The target is molybdenum cofactor biosynthesis protein B from bacteria.

Target sequence: MIKAAVITISDKGSRGEREDKSGAVIKEKLSHIKAQVVAYDIVPDERDVIAKKLKSFADKANLILTTGGTGVSPRDVTPEATRDVIEKELPGFSEVMRLESFKVTPRAIGSRAVAGIYKDTLIINLPGSPKGVSECLETVLSAIPHTLDLIKGDVVDCGKDIK

Starting nanobody, numbered sequentially along the chain: QLQLVETGGGLVKPGGSLRLSCVVSGFSISTYKMAWVRQAPGKELEWVSTIDGSDGITYYEDSVRGRFTISTDNAKNTLYLQMSSLKPEDTAVYYCARLIIDVLRYYRRYDPWGQGTQVTVSS

All structures, gains, losses and neutral effects described here are computed rather than measured.

## Step 1: Tyr106

Glycine in place of Tyr106, in the binder's CDR3, is predicted to be neutral, and the parent sequence is retained. The tyrosine lies against target Gly23, Ala24, Lys27 and Tyr40. Glycine gives up this packing but keeps the main-chain hydrogen bond to target Asp20, suggesting that the ring contributes little overall.

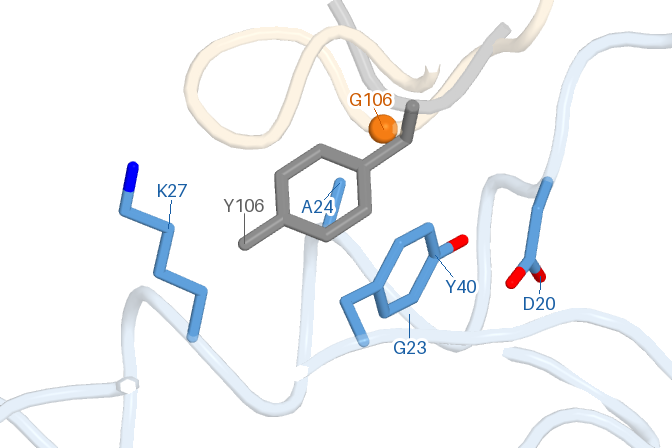
Glycine (orange) in place of binder Tyr106 (gray), with target Asp20, Gly23, Ala24, Lys27 and Tyr40 in blue. Each close-up shows one of several predicted models, with close polar atoms joined by dashes; the text follows the consensus of the predictions, so the two can differ.

## Step 2: Tyr59

Phenylalanine in place of Tyr59, in CDR2, gives a predicted loss and is not kept. The tyrosine rests on target Pro44 and Val49. The swap removes only its hydroxyl, which therefore seems to matter, but the variant cannot be placed reliably enough to show why.

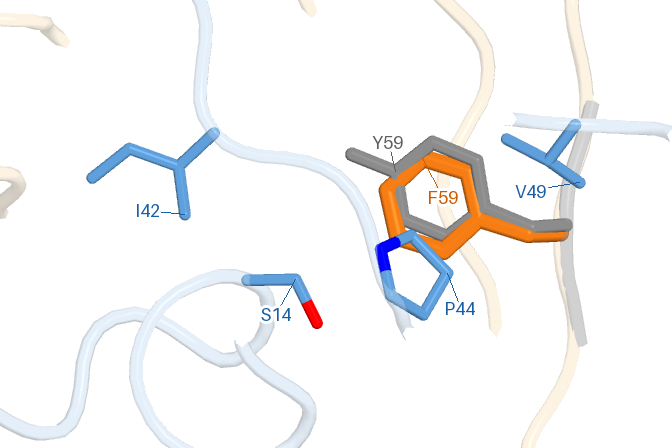
Phenylalanine in place of binder Tyr59, with target Ser14, Ile42, Pro44 and Val49.

## Step 3: Tyr106

With glutamine in place of Tyr106, the predicted effect is neutral, so tyrosine stays. Glutamine loses the bond to target Asp20 but hydrogen-bonds to the backbone of target Gly23 and Ala24 and still touches Tyr40. The new polar contacts may offset those given up.

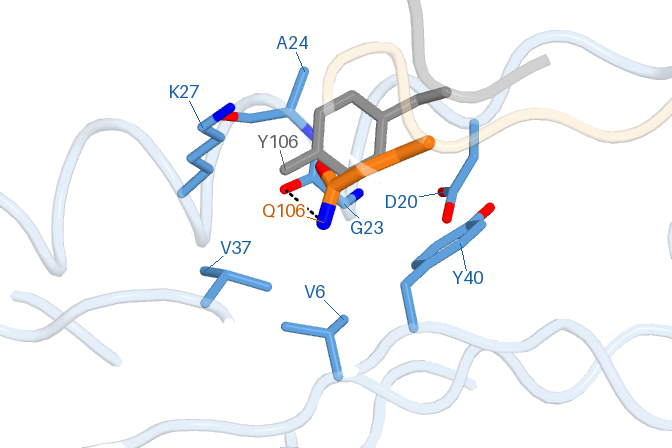
Glutamine in place of binder Tyr106, with target Asp20, Gly23, Ala24, Lys27 and Tyr40.

## Step 4: Ile57

Alanine in place of Ile57, in CDR2, is predicted to be strongly deleterious and is dropped. Isoleucine sits against target Lys52 and Lys53, whose long aliphatic stems suit a hydrophobic partner. Alanine is probably too short to reach them, although its modelled placement is uncertain.

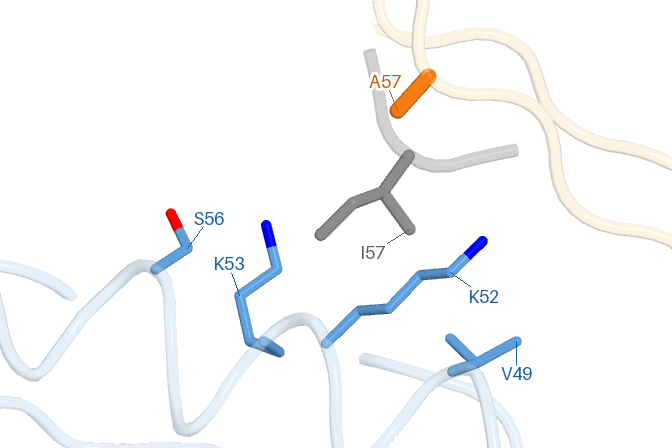
Alanine in place of binder Ile57, with target Val49, Lys52, Lys53 and Ser56.

## Step 5: Asp55

Glutamine in place of Asp55, also in CDR2, brings a large predicted loss and is discarded. The aspartate forms a salt bridge with target Lys53 and a hydrogen bond with target Ser56. An uncharged amide cannot replace that ion pair, a plausible cause, though no dependable complex emerges for the variant.

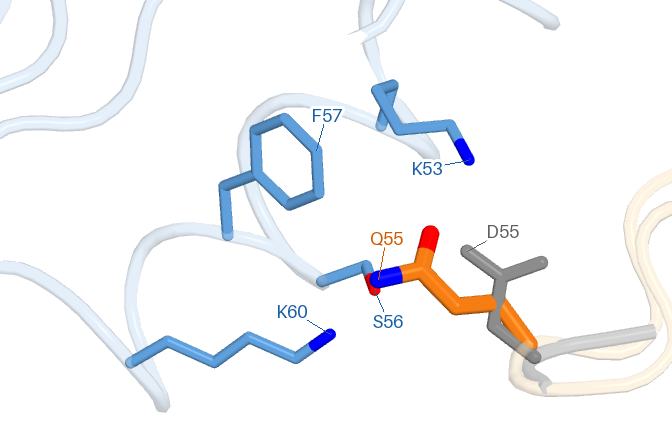
Glutamine in place of binder Asp55, overlaid on the parent pose, with target Lys53, Ser56, Phe57 and Lys60.

## Step 6: Lys33 and Tyr107

Arginine in place of both Lys33 (CDR1) and Tyr107 (CDR3) is predicted to be highly deleterious, and neither swap is kept. Lys33 pairs with target Asp41 and hydrogen-bonds to the backbone of target Ile42, whereas Tyr107 only grazes target Glu17, Arg18 and Glu19. A bulkier cation might disturb the lysine's contacts, but the variant's position is unresolved and the two effects cannot be separated.

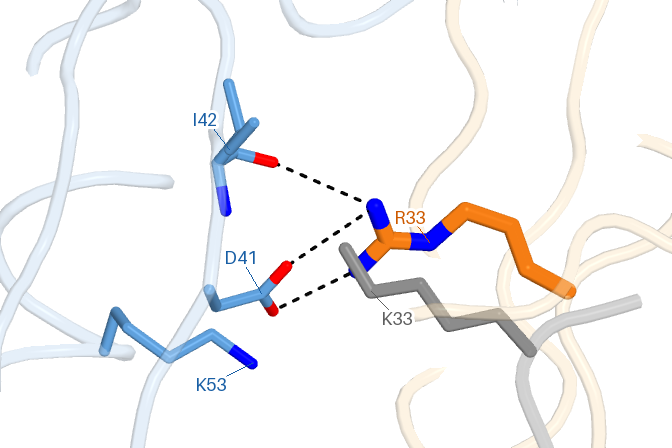
Arginine in place of binder Lys33, with target Asp41, Ile42 and Lys53.

## Step 7: Tyr110

Glutamate in place of Tyr110, in CDR3, yields no appreciable predicted change, and the parent sequence stands. The tyrosine hydrogen-bonds to the backbone of target Arg15. Glutamate finds no lasting partner and the binder shifts on the target, so that bond appears dispensable.

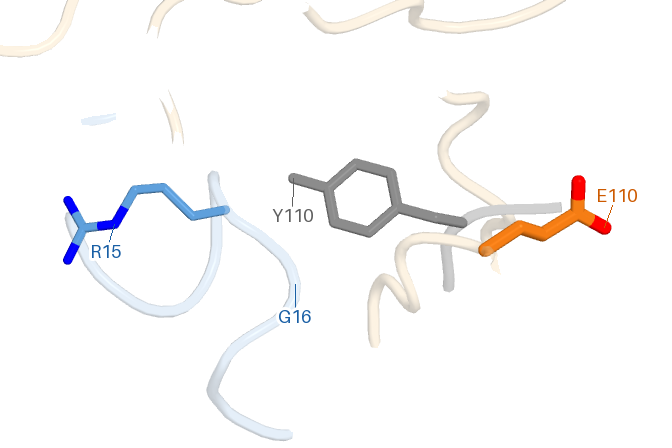
Glutamate in place of binder Tyr110, with target Arg15 and Gly16.

## Step 8: Val103 and Leu104

Isoleucine in place of Val103 together with aspartate in place of Leu104 is predicted to be beneficial, and both CDR3 swaps enter the parent sequence. Valine scarcely reaches target Tyr40, while the longer isoleucine packs against target Ala39 and Tyr40. Binder residue 104 stays in marginal contact with target Lys27 but now carries a complementary charge. Either swap, or both, could be responsible.

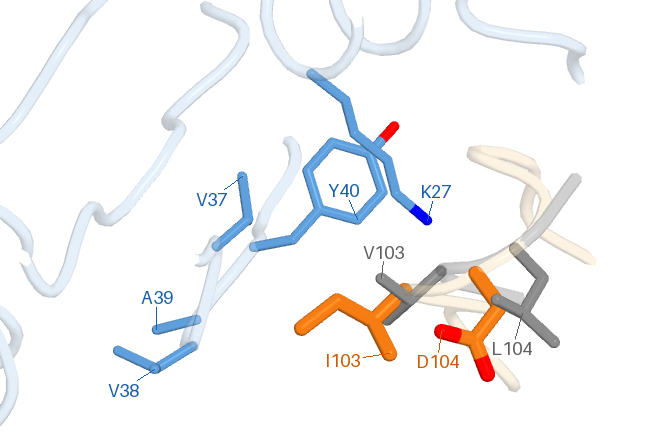
Isoleucine and aspartate in place of binder Val103 and Leu104, with target Lys27, Ala39 and Tyr40.

## Step 9: Tyr106

Leucine in place of Tyr106 is predicted to be neutral against the updated parent sequence and is not adopted. It preserves the main-chain bond to target Asp20 and the packing on Lys27, while exchanging target Ala24 for Gly23 and Tyr40. An aliphatic side chain seems to serve about as well as the ring.

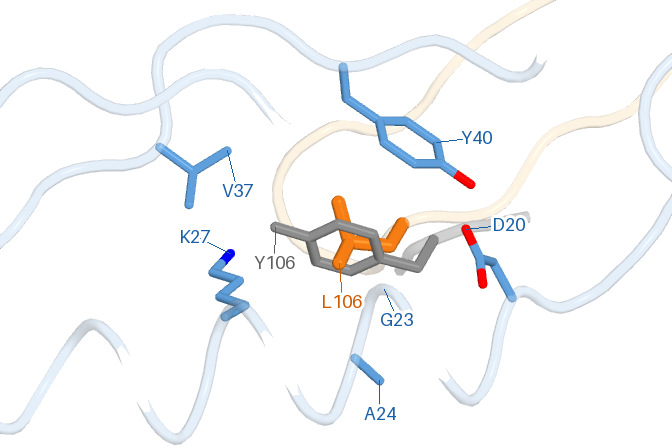
Leucine in place of binder Tyr106, with target Asp20, Gly23, Ala24, Lys27 and Tyr40.

## Step 10: Tyr106

Asparagine in place of Tyr106 produces a predicted gain and is carried forward. It leaves target Ala24 and Lys27 to settle against Asp20, keeping the main-chain bond. Elsewhere, binder Ile103 reaches target Val6, and binder Tyr59 bonds to the backbone of target Ile42. Since glycine, glutamine and leucine are neutral, the gain may reflect this resettling more than removal of the ring.

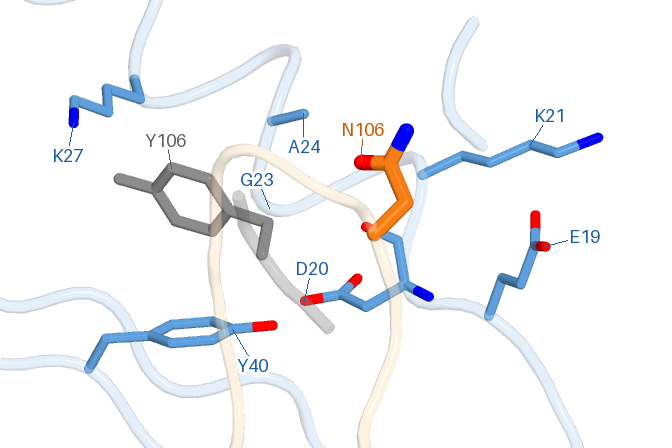
Asparagine in place of binder Tyr106, with target Glu19, Asp20, Ala24 and Lys27.

## Step 11: Tyr107

For phenylalanine in place of Tyr107, the prediction is neutral, leaving the parent sequence unchanged. Tyrosine only brushes target Glu19 and phenylalanine makes no persistent contact, so the hydroxyl apparently does little here.

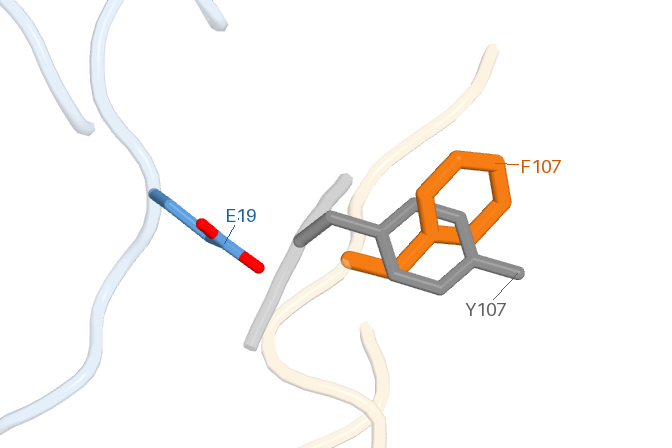
Phenylalanine in place of binder Tyr107, with target Glu19.

## Step 12: Asp52

Histidine in place of Asp52, in CDR2, causes a large predicted loss and is rejected. The aspartate forms a salt bridge with target Lys53 despite lying near the like-charged target Asp41. Histidine hydrogen-bonds to both, but the ion pair disappears, as does the bond from binder Asn106 to target Asp20. Attraction to the lysine probably outweighs repulsion between the acids.

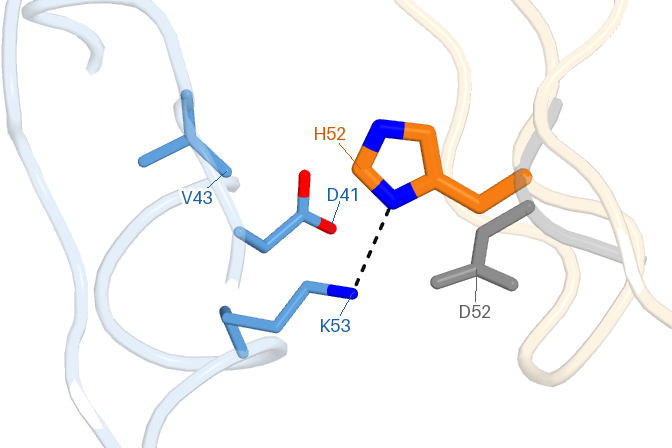
Histidine in place of binder Asp52, with target Asp41, Val43 and Lys53.

## Step 13: Asn106

Proline in place of Asn106 is predicted to be beneficial and joins the parent sequence. It gives up the main-chain bond to target Asp20 and leans on target Glu19. Binder Lys33 regains its bond to the backbone of target Ile42, while binder Tyr59 switches from that backbone to the one of target Ser14. Proline's restricted geometry may hold CDR3 in a favorable shape.

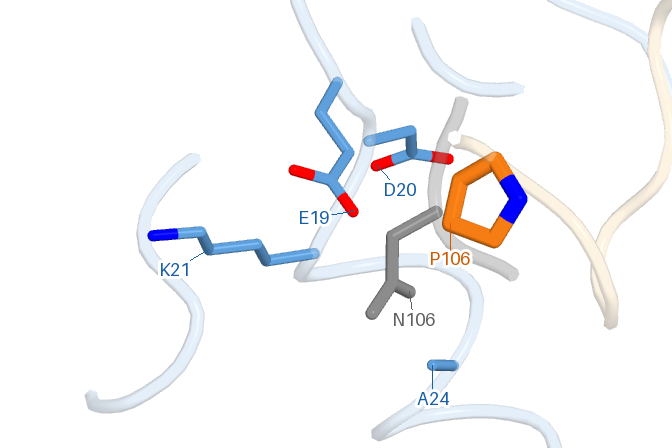
Proline in place of binder Asn106, with target Glu19, Asp20, Lys21 and Ala24.

## Step 14: Asp102

Glutamate in place of Asp102, in CDR3, gives neither a predicted gain nor a loss, and aspartate remains. Both acids only skim target Tyr40. Binder Lys33 loses its salt bridge to target Asp41 and its bond to target Ile42, while binder Tyr59 gains a hydrogen bond to that aspartate, perhaps in compensation.

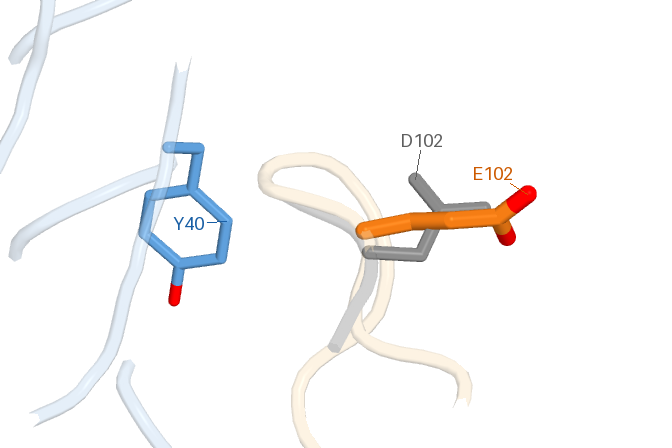
Glutamate in place of binder Asp102, with target Tyr40.

## Step 15: Tyr107

Proline in place of Tyr107 gives a predicted gain and is retained. The tyrosine has no stable partner, whereas proline rests on target Gly16, and binder Arg109 gains a salt bridge with target Glu17. Consecutive prolines may stiffen CDR3 in a shape that suits this target loop.

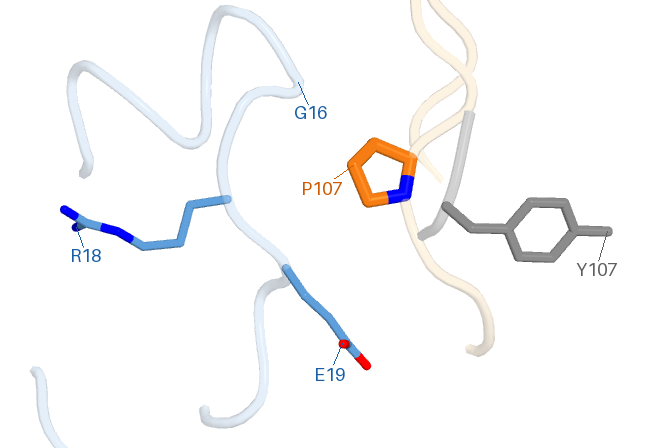
Proline in place of binder Tyr107, with the previous binder overlaid on the new pose beside target Gly16, Arg18 and Glu19.

## Step 16: Ile57

Alanine in place of Ile57, now alongside the altered CDR3, is predicted to be strongly deleterious, so isoleucine stays. Packing against target Lys52 and Lys53 vanishes, and binder Asp55 loses its hold on target Ser56. Isoleucine thus appears both to cover the target helix and to support neighboring contacts.

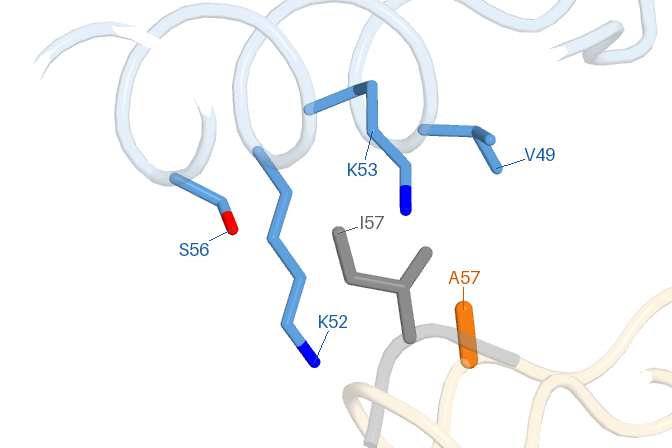
Alanine in place of binder Ile57, with target Val49, Lys52, Lys53 and Ser56.

## Final design and target preferences

The best design, from step 15, carries Ile103, Asp104, Pro106 and Pro107. It shows a large predicted gain over the start, and its interface is modelled with confidence.

Final sequence: QLQLVETGGGLVKPGGSLRLSCVVSGFSISTYKMAWVRQAPGKELEWVSTIDGSDGITYYEDSVRGRFTISTDNAKNTLYLQMSSLKPEDTAVYYCARLIIDIDRPPRRYDPWGQGTQVTVSS

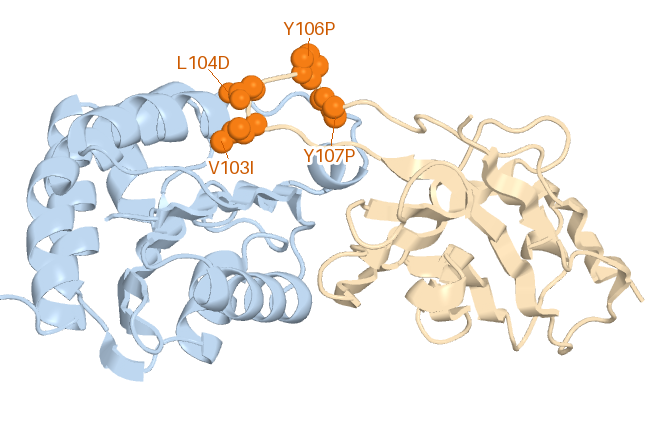
The final complex, with the target pale blue, the binder pale orange and side chains that differ from the start as orange spheres.

The predictions favor a CDR2 that meets target Lys53 with acids at 52 and 55, covers target Lys52 and Lys53 with a sizable hydrophobic residue at 57, and keeps tyrosine at 59 against target Ser14, Pro44 and Val49. Binder Lys33 and Arg65 pair with target Asp41 and Glu46, respectively, though neither is varied alone.

In CDR3, they favor prolines at 106 and 107, beside the target loop spanning Gly16 to Glu19. They also favor the jointly introduced Ile103 and Asp104: in the final model, the first lies against target Val6, Gly23, Lys27 and Tyr40, and the second forms a salt bridge with Lys27. Aromatic rings at binder positions 106, 107 and 110 appear unnecessary. The changes to avoid, on these predictions, are removing the charge at 52 or 55, trimming 57 to alanine, deleting the hydroxyl at 59, and placing arginines at 33 and 107 together.